The target was a bacterial saccharopine dehydrogenase.

Target sequence: MKKVVVLGSGLVGSLIARDLAADGSLSVLAVDRSAQALAPLSGVANLATRVADLSSAAEVAAAVEGADVAVGAVPGFLGTATLRVLIEKRVPVADISFSPEDPFDLDAPAKAAGIPVVVDCGVSPGLSNLAAGRAAAELDPIESLRIFVGGLPVPRFWPYEYRSVFSPTDVVEEYTRPARVVENGRVVTHPALSEVEKIDFPGVGTLEAFLTDGLRTVIRTIPAPTMREKTLRYPGHAVLMRALRETGFFGGEPVEAGGVKVVPRALTEKLLFEKWRRPEDEEEFTLLVVVCEGIHAGKRTRITTRLLDRTDASTGATSMARTTGFPCAIAVRMILDGTIATPGVLPLELLGRDHAVYDRFRMELALRGVQMSEAHREVFPG

Starting minibinder: GSVMLKAKPRDEEDREDQHRLARRGIRYVAARGGNREALIEAARKVLIPGEDEVDVDELIRQAAAE

The predicted pose of the binder on its target:
């Protein structure tokens, strides 16, 4: 029986552990520093738990003893160090830590160790990269890549029509951090909340899209001279966020009010979190649309890939956890059966070049209730 | 209007792709020891419900022939 070790047991890590344990073909060990985070996994068949400090290289090494594959699901600031231990121990890995460091810094050591290191294997980055890689393999040349992604509550409540399972600090970064894009083959930075547009999405309605800094590895791996990644919200959200930013509510410097010094961003995040906290049973959905344009068989062609997923009513699993966790769990199974075997760092756009691998992800997602459309191709006047 | 959980097939190429993916799902579950009920369930999870008339028994036969 093959052994898988899941490093980190937060919302996404625990979903991955449950998924891998479910069919009884694998022995799964879930590891976290918090006994409380592990407690819900107690009594799950084929799944054991262990408390360990994953900031310790020695404890990571001990935890993965005898593992055939590992999952990296630690906080981003621990992700690169965790992967270095796994490479040193020659343990293949699928990772969703989304570390701020360049994942290709690990490519040479991963190749030397002879193991695949699948990185950023969530929804976006992740399935967005997979779709872009598939489309890029069919277009010669590829001329543009546009990624649209959002996780939104199904019910809409004034004023923000938004809920988040992430910290408000992480969400506020989307409204403040400049976005890298590719224009005329060059990386260019634009202010947050730029290029706002309204888009009709069949079966969903009209959403609002704005630039965010989510391209990551595709900037280096896909030769499109035009690239954008945009976050989706309900219409009207971006102007409210811009009004808060321009007023100074995201400012990091203390301001005196009523004899008290207050950091605006800290107060704003606390107030927004009260509005954005998802109630346990509130339905949410994930929409991903990847649009690639270029030349196919001598004709200007647009390839569109779409994923729409909702909260799993039967288990209560959020769509965010499903669409971030299931791609990683599927990558683990593909490593175990030898389908993913190439040594080195493997973001999903490199894997998506292989149509059989792309279809394997689609098939296994569908078996879990997550539909990612076959790429729809249309010839368009250029 | 409810939020859609699955994309709706648009033309014959889309339908053939859905059938091809369903046959792959059937083979995957069969290789893992799934009984006939599990094969039917796999096909139904991959197919878009209610849009096209699909003979699931024929898909299972086609998957077995591959």
């Amino acid at each position: 029986m093959k052994k898988v070790v899941v490093l980190g047991s937060g919302l996404v890590g625990s979903l991955i552990a449950r998924d891998l344990a479910a069919d009884g073909s694998l022995s799964v060990l879930a590891v976290d520093r918090s006994a409380q985070a592990l407690a819900p996994l107690s009594g799950v068949a084929n799944l054991a738990t262990r408390v360990a400090d994953l900031s310790s290289a020695a404890e990571v090494a001990a935890a993965v003893e005898g593992a055939d594959v590992a999952v990296g699901a630690v906080p981003g600031f621990l992700g690169t160090a965790t992967l270095r231990v796994l490479i040193e121990k020659r343990v293949p890995v699928a990772d969703i830590s989304f570390s701020p460091e360049d994942p290709f810094d690990l490519d040479a050591p991963a190749k030397a160790a002879g193991i695949p290191v699948v990185v950023d294997c969530g929804v976006s980055p992740g399935l967005s990269n997979l779709a872009a890689g598939r489309a890029a393999a069919e277009l010669d040349p590829i001329e543009s890549l546009r990624i649209f992604v959002g996780g939104l509550p199904v019910p809409r409540f004034w004023p923000y029509e938004y809920r988040s399972v992430f910290s408000p600090t992480d969400v506020v970064e989307e409204y403040t951090r400049p976005a890298r894009v590719v224009e005329n083959g060059r990386v260019v930075t634009h202010p947050a909340l730029s290029e706002v547009e309204k888009i009709d999405f069949p079966g969903v309605g009209t959403l609002e899209a704005f630039l965010t800094d989510g391209l990551r590895t595709v900037i280096r791996t896909i030769p499109a001279p035009t690239m954008r990644e945009k976050t989706l919200r309900y219409p009207g959200h971006a102007v409210l966020m811009r009004a808060l930013r321009e007023t100074g509510f995201f400012g990091g410097e203390p301001v005196e009010a009523g004899g008290v010094k207050v950091v605006p961003r800290a107060l704003t995040e606390k107030l927004l979190f009260e509005k954005w906290r998802r109630p346990e049973d509130e339905e949410e959905f994930t929409l991903l649309v990847v649009v690639c344009e270029g030349i196919h068989a001598g004709k200007r062609t647009r390839i569109t890939t779409r994923l729409l997923d909702r909260t799993d009513a039967s288990t209560g699993a959020t769509s965010m956890a499903r669409t971030t966790g299931f791609p990683c769990a599927i990558a683990v199974r593909m490593i175990l059966d030898g389908t993913i075997a190439t040594p080195g760092v493997l973001p999903l756009e490199l894997l998506g070049r292989d149509h059989a691998v792309y279809d394997r992800f689609r098939m296994e997602l569908a078996l879990r209730g997550v539909q990612m459309s076959e790429a729809h191709r249309e010839v368009f006047p250029g | 209007g409810s939020v859609m959980l699955k994309a709706k097939p648009r033309d014959e190429e889309d339908r053939e792709d859905q059938h091809r993916l369903a046959r792959r799902g059937i083979r995957y579950v069969a290789a893992r020891g799934g009984n006939r009920e599990a094969l039917i369930e796999a096909a139904r999870k991959v197919l878009i419900p209610g849009e096209d008339e699909v003979d699931v028994d024929e898909l299972i036969r086609q998957a077995a022939a591959e």

Nobody measured binding here; every structure and outcome below was computed by structure prediction.

Applied to the starting design, which was the initial reference, L5Y and V46Y together were predicted to disfavor binding strongly. Binder L5, on the first strand, had no steady target contact. V46, on helix 2, had rested against target A366 and hydrogen-bonded through its backbone to Q371. The candidate had no reliable pose. A tyrosine may have been too large for the V46 site, but the two replacements could not be judged separately.

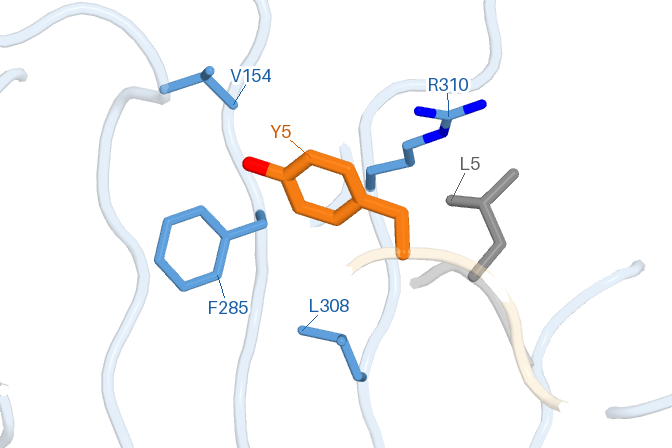
L5Y, with the old side chain in gray, the new one in orange, and target V154, F285, L308 and R310 in blue. These views use one predicted model apiece and draw its polar contacts as dashes; only those that persist from model to model count as bonds in the text.

E51D was worth a look because it impaired predicted binding. This second-strand position made no lasting contact as either acid. Still, the pose shifted: binder D17 moved near the similarly negative target D359, and binder R24 stopped leaning on D359. The effect of shortening the side chain was presumably indirect.

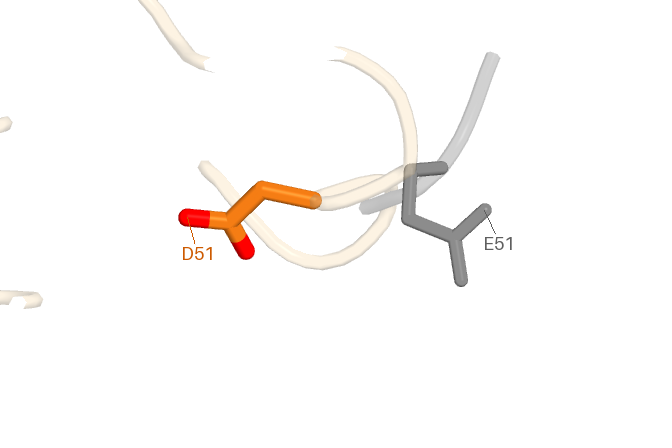
E51D, with no target residue near enough to draw.

For the R32Q candidate, the computed verdict was a much poorer binder. Binder R32, on helix 1, had sat near target R360, so removing a positive charge might have seemed helpful. But glutamine made no steady contact, and the pose moved. Binder L5 reached target V204, while binder Y28 lost its hydrogen bond to target E364. The arginine may have helped maintain the docking geometry despite its like-charged neighbor.

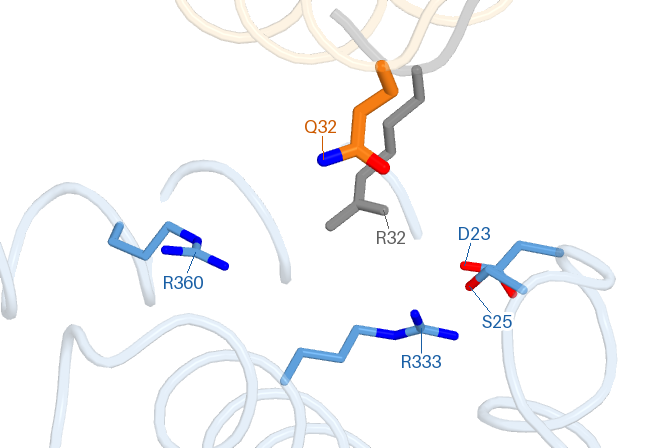
R32Q beside target D23, S25, R333 and R360.

On the same reference, D17W weighed heavily against predicted binding. Binder D17, on helix 1, had formed a salt bridge with target R362 and lain against E374, despite their shared charge. With tryptophan, no dependable pose emerged. A large, neutral ring probably suited this charged patch poorly, since it could not replace the ion pair.

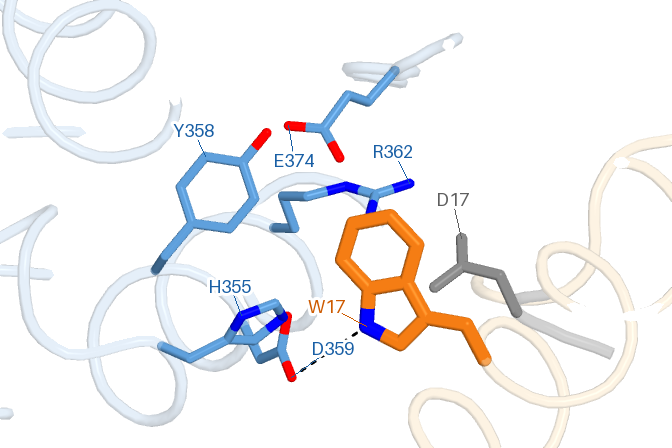
D17W among target H355, Y358, D359, R362 and E374.

The pair S2K and A7V merited a look because it improved modelled binding. Neither binder position, one in the N-terminal loop and one on the first strand, touched the target consistently before or after. The pose shifted, but the contacts explained neither the gain nor which replacement supplied it. Both were kept in the new reference.

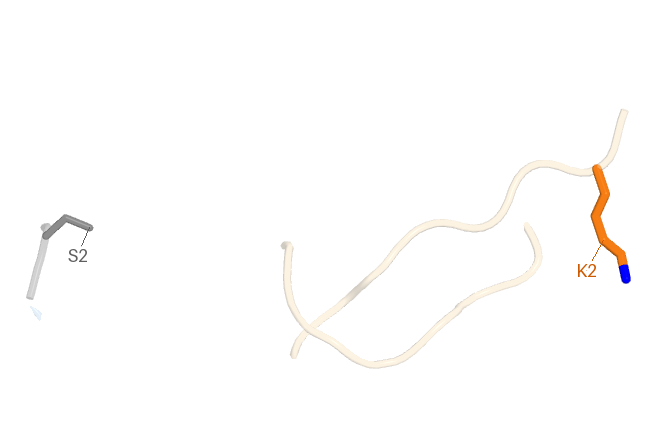
S2K, with the old binder laid onto the new pose and no target residue within drawing range.

Next came G25M with I48N, and the predicted verdict was a greatly impaired binder. On helix 1, binder G25 had only grazed target M363, whereas methionine packed against M363 and L367. Binder loop residue I48 had brushed target Q371, and asparagine hydrogen-bonded to it.

Nearby, binder Y28 gained packing and a hydrogen bond with target R360. Binder R24 gave up target R360 and the A356 backbone for a salt bridge with D359. These attractive-looking contacts did not account for the decline, and neither replacement could be singled out.

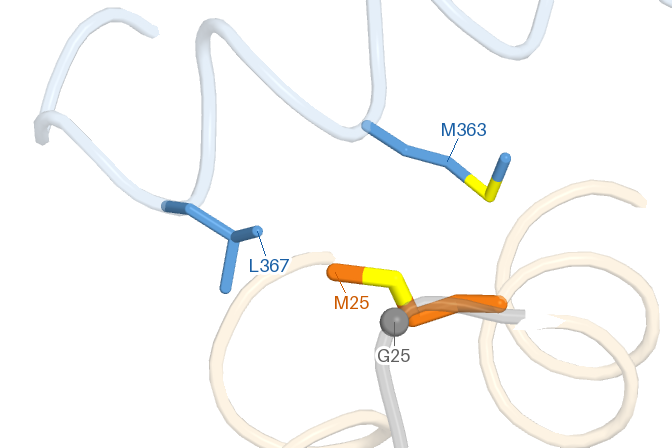
G25M next to target M363 and L367.

Applied to the reference, K45V sharply disfavored binding in the prediction. Binder K45, on helix 2, had lain against target L367 while its backbone hydrogen-bonded to Q371. The valine candidate could not be placed with confidence. Valine branches close to the backbone and is less comfortable in helices, so it may have disturbed that arrangement.

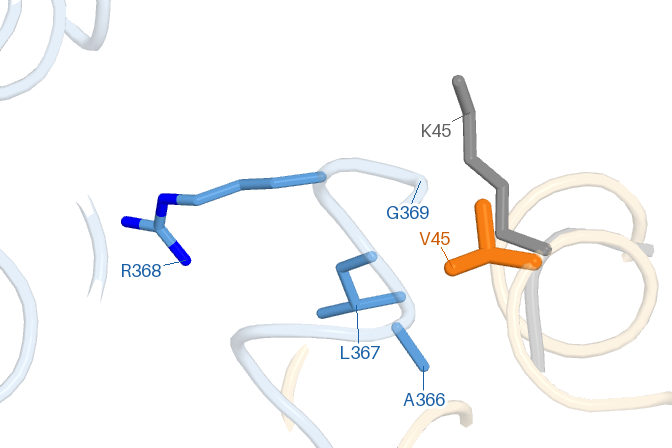
K45V, laid onto the earlier design's pose, with target A366, L367, R368 and G369.

L21W was of interest because it severely impaired expected binding. Binder L21, in the middle of helix 1, had nestled against target D359, R362 and M363. Tryptophan left the docking uncertain. Leucine apparently fitted the methionine and the carbon portions of those charged side chains better than a broad, rigid ring did.

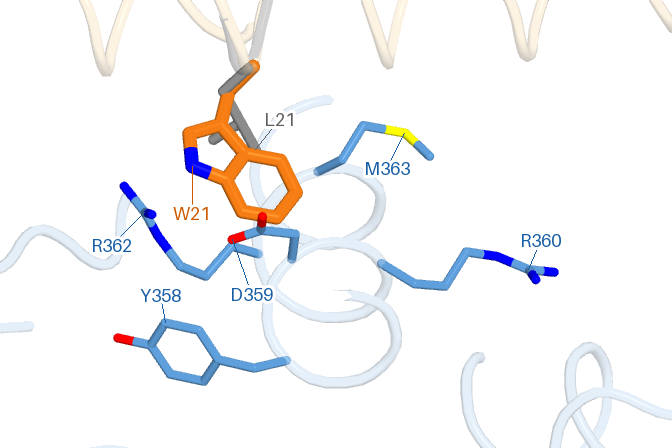
L21W, overlaid on the earlier design's pose, with target Y358, D359, R360, R362 and M363.

For Y28L, the modelled verdict was a far weaker binder. Binder Y28, on helix 1, had spanned target M363, E364 and L367 and hydrogen-bonded to E364. Leucine still touched M363 and E364 but lost both L367 and the hydrogen bond. Binder R24 also let go of target R360, and new salt bridges, from binder R24 to target D359 and binder R32 to target E364, did not compensate. Tyrosine's reach and hydroxyl probably both mattered.

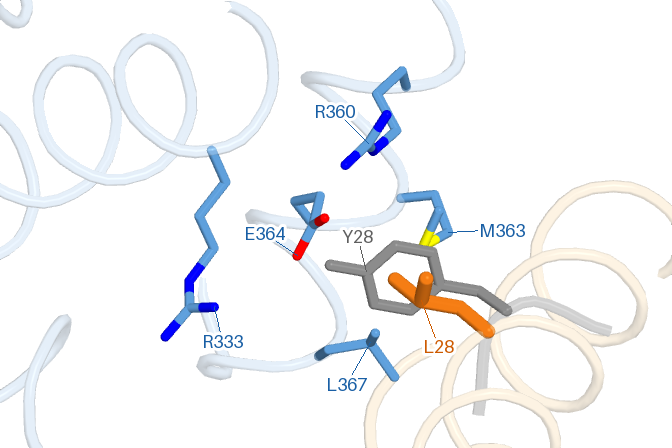
Y28L with target R333, R360, M363, E364 and L367.

Introduced into the reference, K45L was predicted to disfavor binding by a wide margin. In place of lysine's contacts with target L367 and Q371, there was again no trustworthy pose. Leucine suits helices well, so helix preference alone could not explain this position. Branched, greasy side chains seemed to fit worse than lysine's slender, polar-tipped chain.

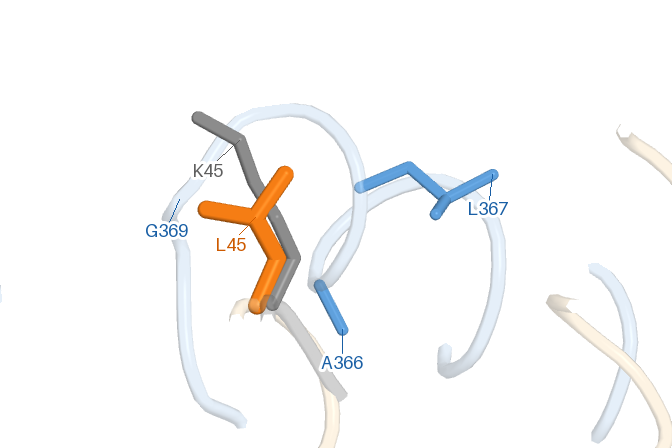
K45L near target A366, L367 and G369.

L21Y with K45W deserved a look because it greatly reduced predicted binding. The pair put aromatic rings where binder L21 had met target D359, R362 and M363, and where binder K45 had met L367 and Q371. No convincing pose resulted. Crowding was plausible at either site, though this candidate could not distinguish them.

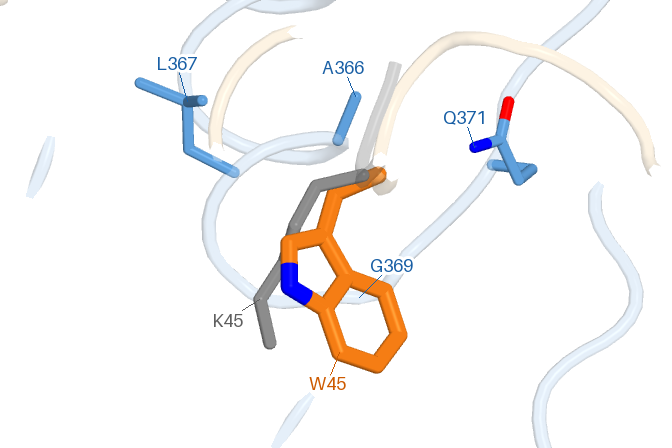
K45W, superimposed on the earlier design's pose, with target A366, L367, G369 and Q371.

For R24L, the computed verdict was an improved binder. On helix 1, binder R24 had hydrogen-bonded to the backbone of target A356 and packed against D359, R360 and M363. Leucine kept only the D359 and M363 packing, while binder E13 gained a salt bridge with target R377. A compact hydrophobe may have suited M363 better while removing positive charge from beside R360. This candidate became the reference.

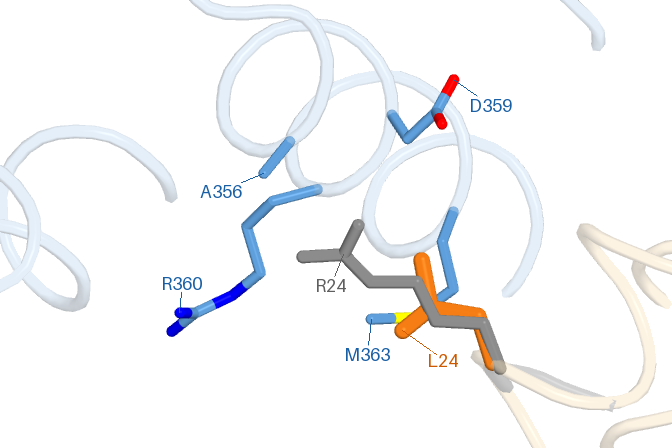
R24L with target A356, D359, R360 and M363.

Added to that reference, P9F favored predicted binding. The position lay in the binder loop before helix 1, and neither proline nor phenylalanine had a steady target contact. Releasing proline's backbone constraint might have helped the loop settle, but the contacts offered no direct explanation. F9 was carried forward into the reference.

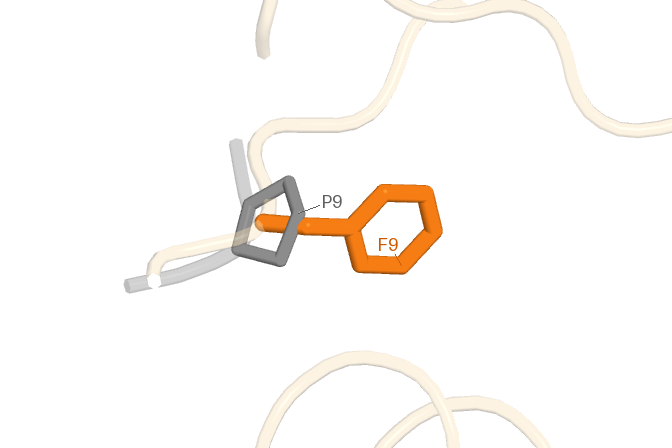
P9F, with no target residue close enough to show.

L24R with K45A was worth examining because it impaired modelled binding. The restored binder arginine regained target R360 and the A356 backbone and kept M363, but lost D359. Binder D17 also drew away from target E374.

In this reference, binder K45 had an additional hydrogen bond to the backbone of target L367. Alanine lost it but preserved the L367 packing and the backbone bond to Q371. The decline was consistent with the earlier preference for L24, so alanine's own cost remained unknown. Unlike the bulkier hydrophobes tried on an earlier reference, it was compatible with a defined pose.

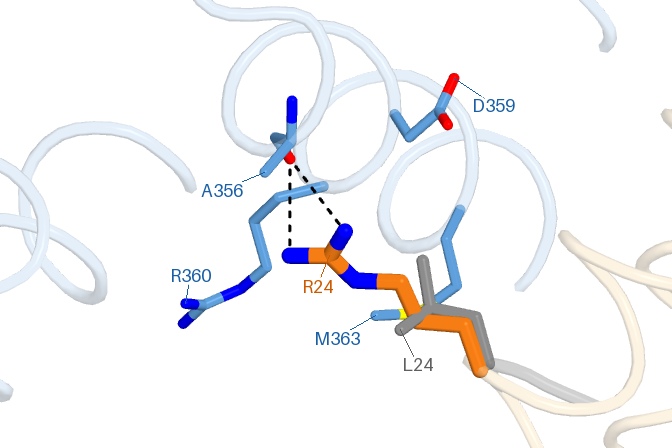
L24R beside target A356, D359, R360 and M363.

L21W was then tried on this newer reference, and the predicted verdict was again a much poorer binder. This time tryptophan docked against target D359, R362 and M363, as leucine had, and binder V29 reached target L367. However, binder R10 lost target H376, the salt bridge from binder E13 to target R377 broke, and binder D17 moved away from target D359. The larger ring may have levered that end of the helix out of place.

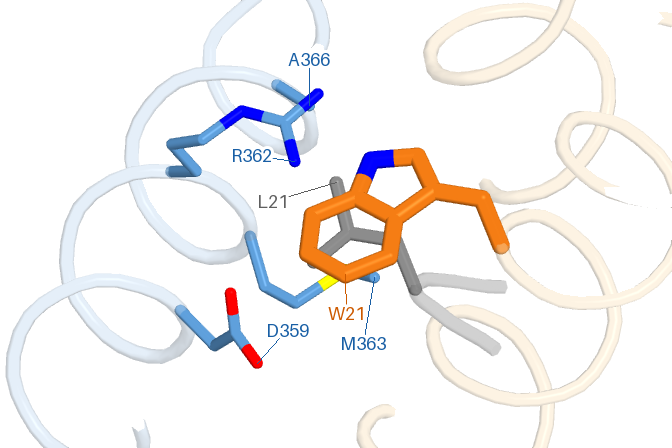
L21W with target D359, R362, M363 and A366.

The best design overall carried S2K, A7V, P9F and R24L. It had a confidently modelled interface and was predicted to bind far better than the start.

Final sequence: GKVMLKVKFRDEEDREDQHRLARLGIRYVAARGGNREALIEAARKVLIPGEDEVDVDELIRQAAAE

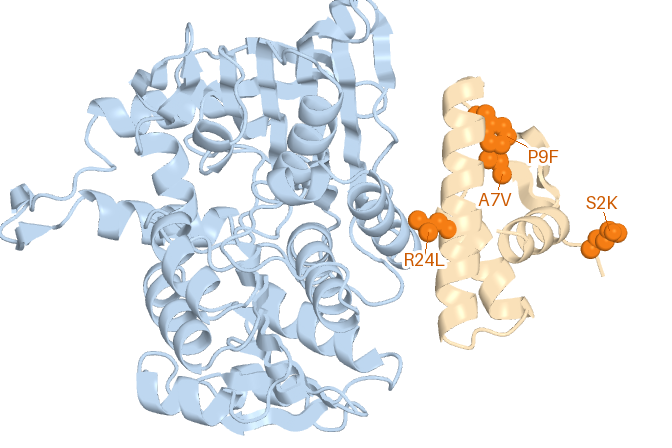
The final complex, with the target in pale blue, the binder in pale orange, and side chains differing from the start as orange spheres.

Overall, the predictions favored laying binder helix 1 along the target helix running through D359 to L367. Around target M363, they preferred leucine at binder positions 21 and 24, plus a tyrosine at 28 that reached L367 and hydrogen-bonded to E364. Charged partners flanked that core: binder D17 for target R362, R20 for D359, and E13 for R377, although only D17 was tested by replacement. On helix 2, the favored arrangement kept K45 and V46 against target L367 and A366, with their backbones bonded to Q371.

The predictions argued against tryptophan at binder positions 17 and 21, branched hydrophobes at 45, and leucine at 28. They also favored keeping R32 and E51, although neither made an obviously helpful contact. Extra contacts alone were a poor guide, and some predicted gains came from positions with no steady hold on the target.